The starting design is a 66-residue helical minibinder against a single-stranded DNA binding protein.

Target: MTNNNEPIENTEQTENARMDNRRFICTVDNRTFEGKRAIVNARNSAKSLNSYGEGKRLDVVGAYTAPAVRPQTGQPCTNVYLFTADGDTYFSQSEGINRSILDIVDMFPDMNAENGGIPVVVNSTALGGGKSIKSLQIL

Starting design: MTEFEKEYVKEMIEALKLAKKVTAKLFENGKITYEEYEKKYNFAKYQQEKYKRYQRGEITLDELRA

In silico complex, binder last:
């Protein structure tokens, strides 16, 4: 007997799905002490990318993503950590930054501290109505 | 699963648990409607069970990502 009251899970999930389950990255070797240290230090002491000036150069040598929740909405999101050539680590919860770094890692899988990484700037594009998106623009 | 993937999945399950708690708090504090609460809570619950099934080997990565 087919139950007409059973949940219609797949059709309802498309309208509410804001989480991208298909991509997550870690450019450090998390099996080594050095990679684990980089991840732990990033989580504990990364600087907010929001405080970094737009148009200022960052030399990204690696990236790491971790699950998070936006406290104001309860929405699942992604913490993106950027490792930079100057030894600092920056973080963002921006979807635009996340998409940018996923593309960069896919196109430049060999970026690292020894080759100086990929030079980027934070860019913000207005969408109208007081909305904007952020991205990483390769220099 | 790789070591990074195991840790990511574990953290995702915990993040989705937190999403349920935050959503419930928003409803209790009058910040969202019951309809918004039910929608967000059930989404987080569904996704959490999906990640738990993946962690247990019951579904594939492609099925998780679908």

Helix 1 makes most of the contact. Its F4, Y8 and M12 cover the target's surface around F24 and P67, its E11 pairs with target R43, and its far end follows target V69 to P76. Helix 2 rests F43 and Q47 against target M19, while R65 on helix 3 reaches target R22. All structures and outcomes here come from computation, not experiment. Each design is built on the best so far, which I call the reference.

The L26->F, K39->E variant should bind the target far less tightly than the starting reference. Binder L26 originally leans on target T73, while K39 has no lasting contact. The variant finds no reliable binding pose, so neither change can be singled out.

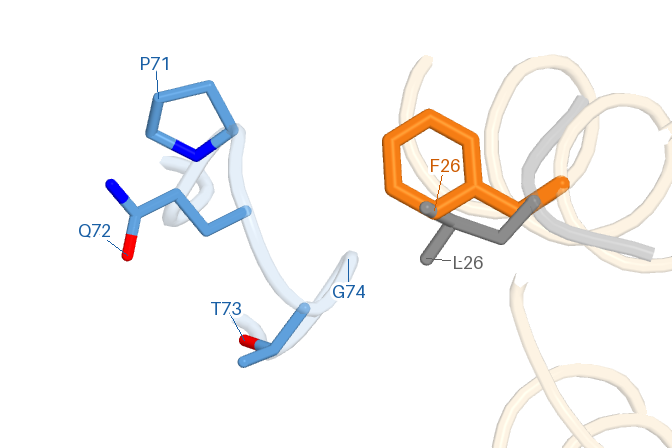
L26->F overlaid on the earlier pose near target P71 to G74, with the old side chain gray, the new one orange and the target blue. Only one of the repeated predictions is pictured each time, with dashes for its possible hydrogen bonds; the text follows the consensus of the predictions, so the two can differ.

The L16->M, F43->A mutant is expected to bind much less avidly than the reference. Both original side chains lie against target M19, with L16 also reaching P76 and F43 reaching A17. No convincing pose emerges, perhaps because losing the ring while reshaping its neighbour undoes a shared hydrophobic patch.

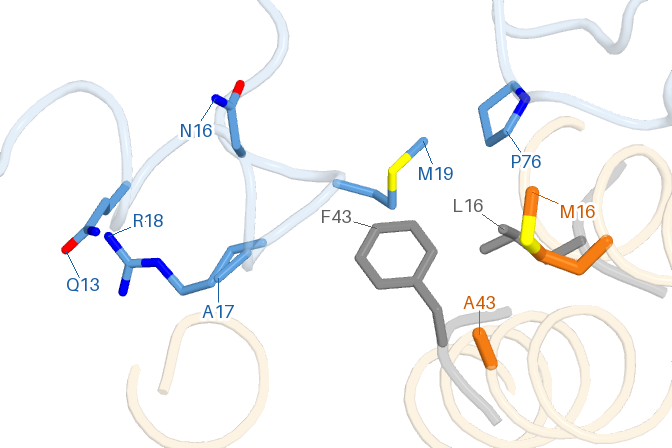
F43->A and L16->M near target A17, M19 and P76.

The model suggests that K39->E with Y46->R enhances recognition of the target. Previously idle, position 39 now forms a salt bridge with target R18. Position 46 trades packing on target E9 for a salt bridge with E15, which binder Q47 also hydrogen-bonds. Matching both charges seems to outweigh placing R46 near the target's positive R18. This becomes the reference, and it casts suspicion on L26->F in the first design.

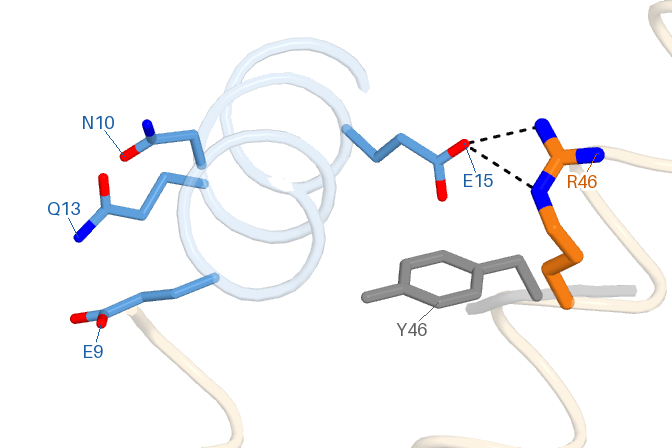
Y46->R near target E9, Q13 and E15.

With A19->S and Y51->W, predicted affinity is higher than the reference's. Serine keeps alanine's packing on target V69 and P76, and its hydroxyl adds a hydrogen bond to the G74 backbone. Where Y51 only grazed target M19, the larger tryptophan rests on N21 and F24. Either could be responsible, and both carry forward.

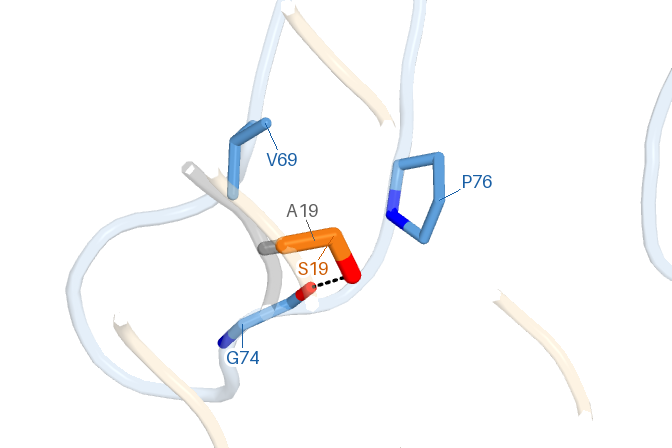
A19->S among target V69, G74 and P76.

The N42->G variant should bind about as well as the reference. Neither residue at this helix 2 position holds a contact with the target, so there is presumably little to lose. The reference keeps N42.

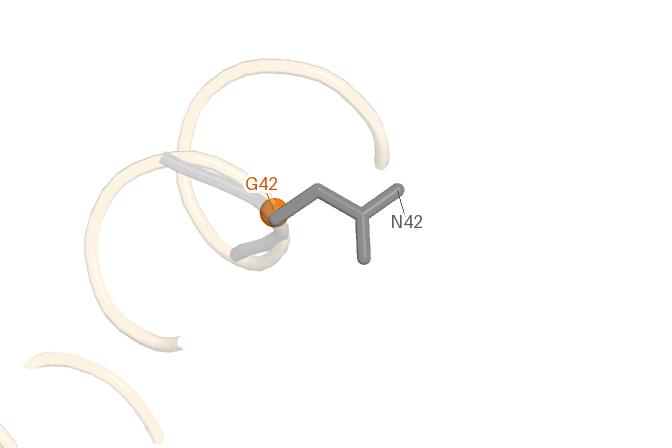
N42->G, with no target residue close enough to draw.

The M12->L, R65->E mutant should bind far less avidly than the reference. Leucine keeps target P67 but misses M19. Glutamate gains a salt bridge to target R23 but gives up arginine's packing along N21 to R23 and its hydrogen bond to the N21 backbone. The pose shifts, breaking the bridge from binder E39 and loosening F43, so one new charge pair apparently cannot cover the losses.

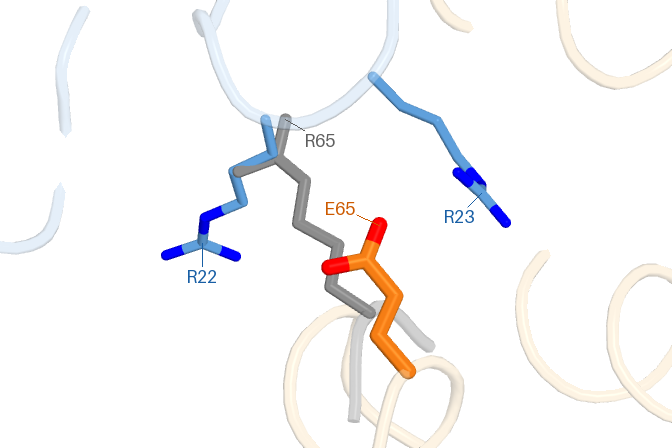
R65->E near target R22 and R23, with the old binder overlaid on the new pose.

Modelling suggests that A15->F with R46->Y severely hinders recognition. No dependable pose is found. Binder A15 sits against target P67, where a ring may not fit, and tyrosine cannot replace R46's salt bridge to target E15. Either or both could matter.

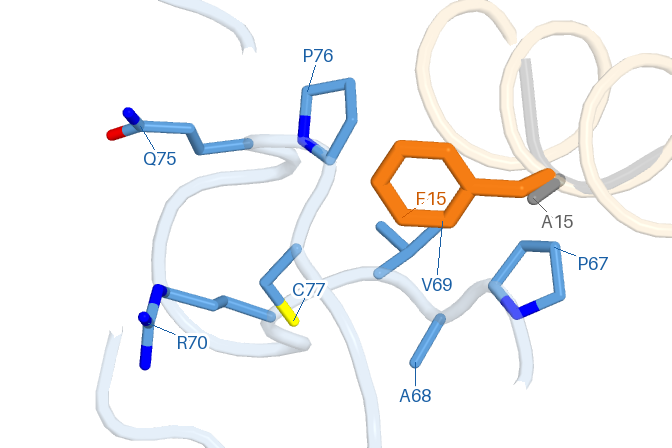
A15->F overlaid on the earlier pose near target P67, A68, V69 and P76.

The F43->Y variant's predicted affinity is lower than the reference's. Phenylalanine nestles among target E15, R18, M19 and P76, whereas tyrosine retains only R18. The sole difference is a hydroxyl, which probably is too polar or bulky for this spot.

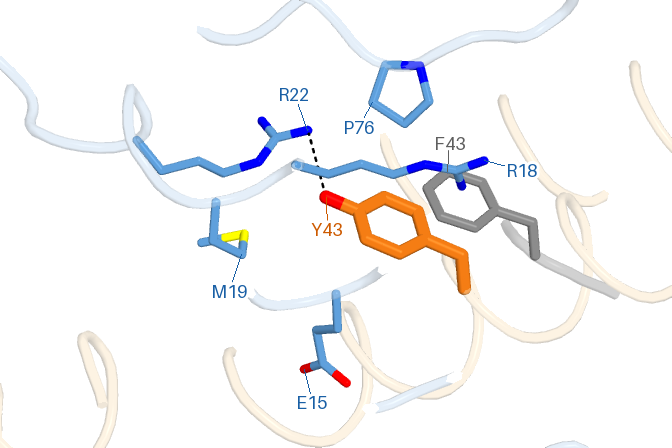
F43->Y among target E15, R18, M19 and P76.

The Y8->S, W51->Q variant should bind roughly as tightly as the reference. Serine keeps target F24 but loses T65 to P67, and glutamine leaves N21 and F24 to brush D20. The pose moves, bringing binder Q47 onto target D20 and breaking E39's salt bridge. The contacts don't explain why this costs so little, and the reference stays.

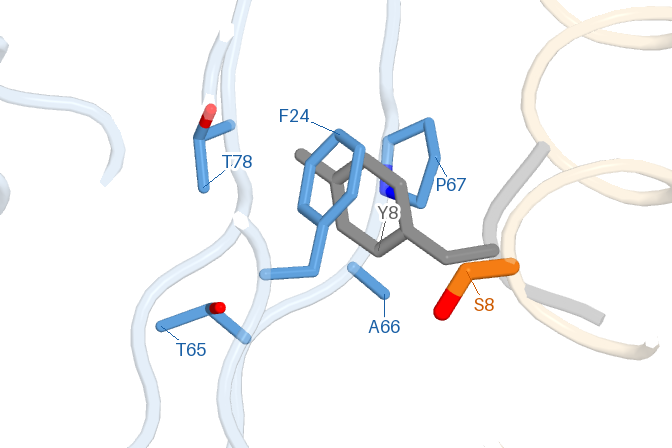
Y8->S near target F24, T65, A66 and P67.

The V22->Y, L26->D mutant is predicted to bind less avidly than the reference. Tyrosine adds target V69 to valine's contact with G74, but aspartate hardly reaches Q72 and T73, where leucine rested on T73. Replacing that nonpolar contact with a short, charged group may be the cost, though the tyrosine could contribute.

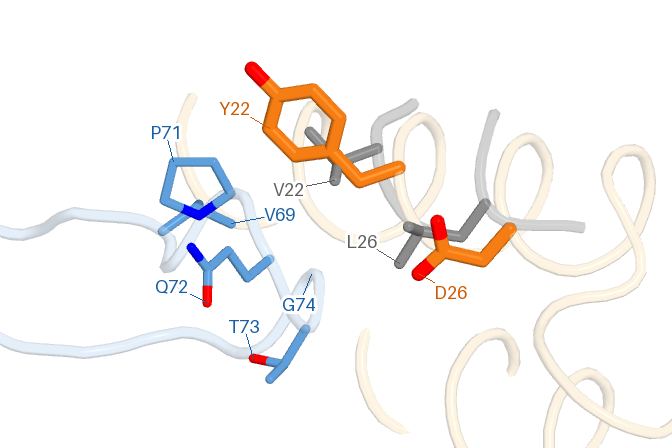
V22->Y and L26->D along target V69 and P71 to G74.

In the model, E11->A with W51->R strongly hinders recognition. Alanine still touches target P67 but cannot pair with R43. Arginine abandons target N21 and F24, only skimming M19, and binder F4 loses target Y64. Since W51 was replaced earlier without a net penalty, I suspect the missing salt bridge, although arginine may bring its own problems.

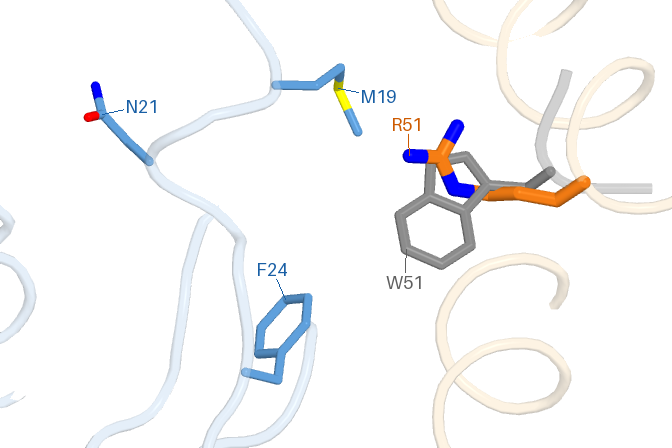
W51->R near target M19, N21 and F24.

Predicted affinity for the R46->N variant falls below the reference's. Short, neutral asparagine loses the bridge to target E15 and finds no substitute. Binder E39 also loses target R18, and F43 comes off E15 and R18. This suggests R46 helps seat the whole helix 2 patch.

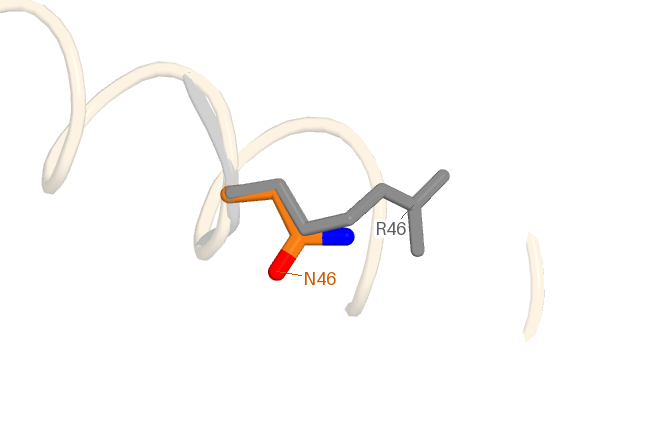
R46->N with the old binder overlaid on the new pose and no target residue close enough to draw.

The E5->I, T23->A variant should hold the target about as well as the reference. Isoleucine lies on target F24 as glutamate did, and alanine gives up only threonine's faint touch on T73 and G74. Both positions look peripheral, and neither change is kept.

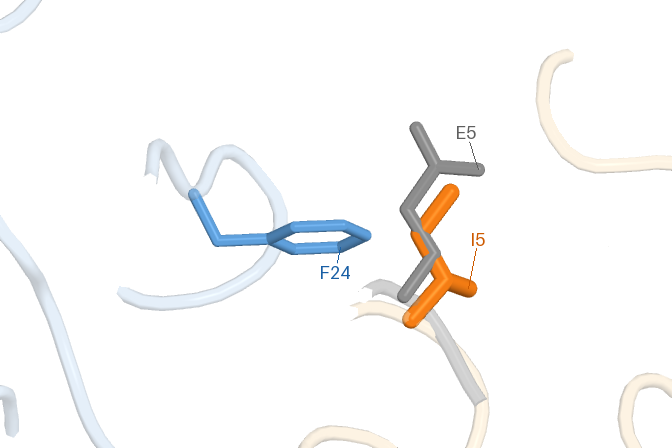
E5->I beside target F24.

The Y8->M mutant should bind more avidly than the reference. Methionine keeps target F24 and A66 while releasing T65 and P67. Binder M12 now reaches target F24 and A15 reaches A68, although E5, W51 and R65 lose some packing. A slimmer, flexible side chain plausibly lets helix 1 settle more snugly. This is the new reference.

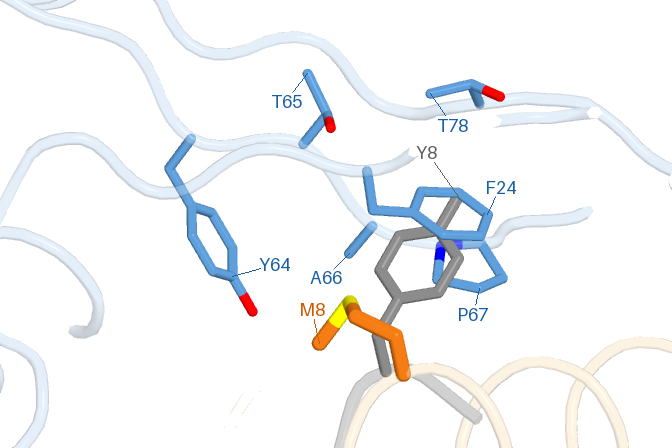
Y8->M near target F24 and Y64 to P67.

The model suggests that K50->P hinders recognition. Lysine scarcely meets target N16, whereas proline packs on R22, and binder L64 and W51 gain contacts too. However, binder M12 loses target M19 and F24, and A15 loses A68. Proline may distort helix 2 enough to disturb how helix 1 sits.

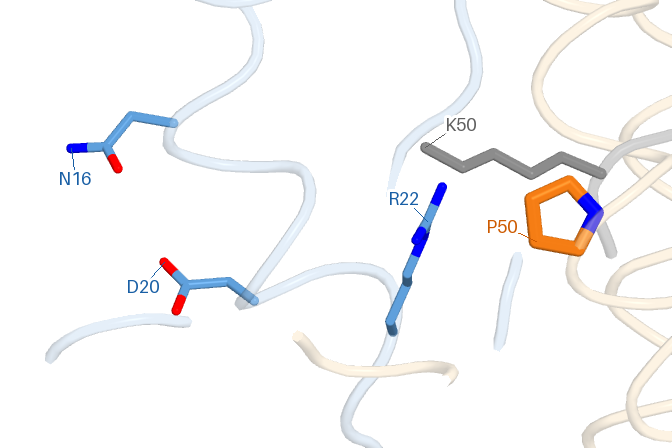
K50->P near target N16, D20 and R22.

With L64->Q and A66->G, computed affinity is lower than the reference's. Position 64 goes from no stable contact to a glancing one with target D20, and position 66 loses its backbone hydrogen bond to target N16. Binder L16 and S19 also slip off target P76. A more flexible, less hydrophobic tail might loosen the binder's own packing.

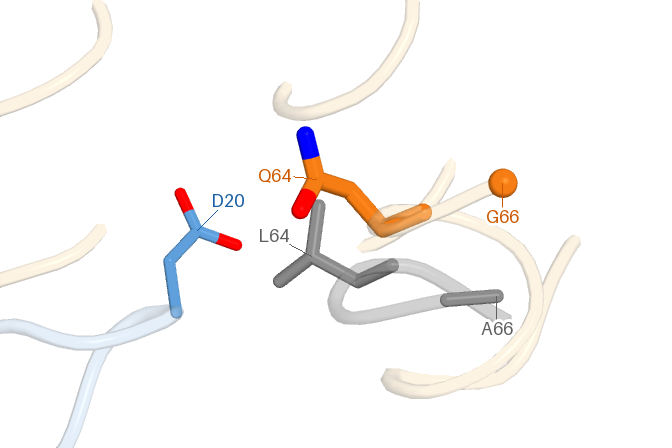
A66->G and L64->Q near target D20, with the old binder overlaid on the new pose.

The M8->F, W51->Y variant should bind far less tightly than the reference. Phenylalanine regains target T65 and P67. Tyrosine packs on target M19 and hydrogen-bonds to N21, where tryptophan now only grazes R22 and F24. Yet binder M12 loses target F24, A15 loses A68 and S19 loses P76. A ring at position 8 may again hold helix 1 away, but the contacts don't account for so large a drop.

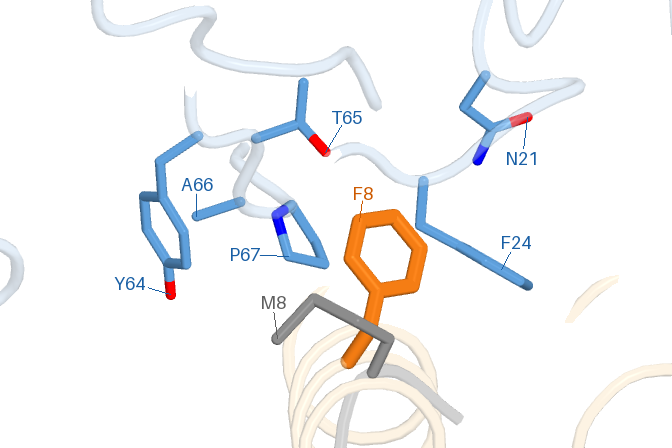
M8->F near target F24 and Y64 to P67.

The best design overall carries Y8->M, A19->S, K39->E, Y46->R and Y51->W. It has a confidently modelled interface and is predicted to bind far better than the start.

Final design: MTEFEKEMVKEMIEALKLSKKVTAKLFENGKITYEEYEEKYNFAKRQQEKWKRYQRGEITLDELRA

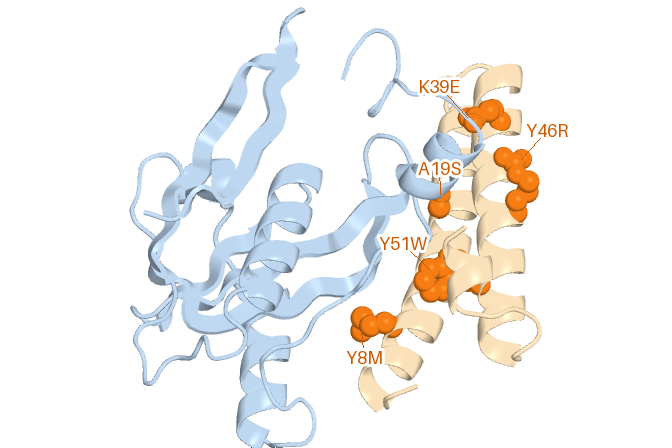
The final complex, with the target pale blue, the binder pale orange and the changed side chains as orange spheres.

For this target, the predictions favor a closely fitting, mostly nonpolar helix 1. Binder F4, M8 and M12 cover the region around target F24 and P67, with flexible methionine preferred over tyrosine at position 8. Small residues appear to suit positions 15 and 19, where serine can bond to the target's G74 backbone, while L16, L18, V22 and L26 line the target's V69 to P76 stretch. On helix 2, phenylalanine is preferred at 43, against target M19 and P76. Around that packing, the favored charges are binder E11 for target R43, E39 for target R18 and R46 for target E15.

Binder positions 5, 23 and 42 look tolerant, and W51 ends without a firm contact, so its role is uncertain. The predictions argue against tyrosine at 43, a short neutral residue at 46 and proline at 50. Less certainly, because these changes came in pairs, they discourage a ring at 15, a ring or acid at 26, shrinking F43, removing E11's charge and reworking the binder's tail.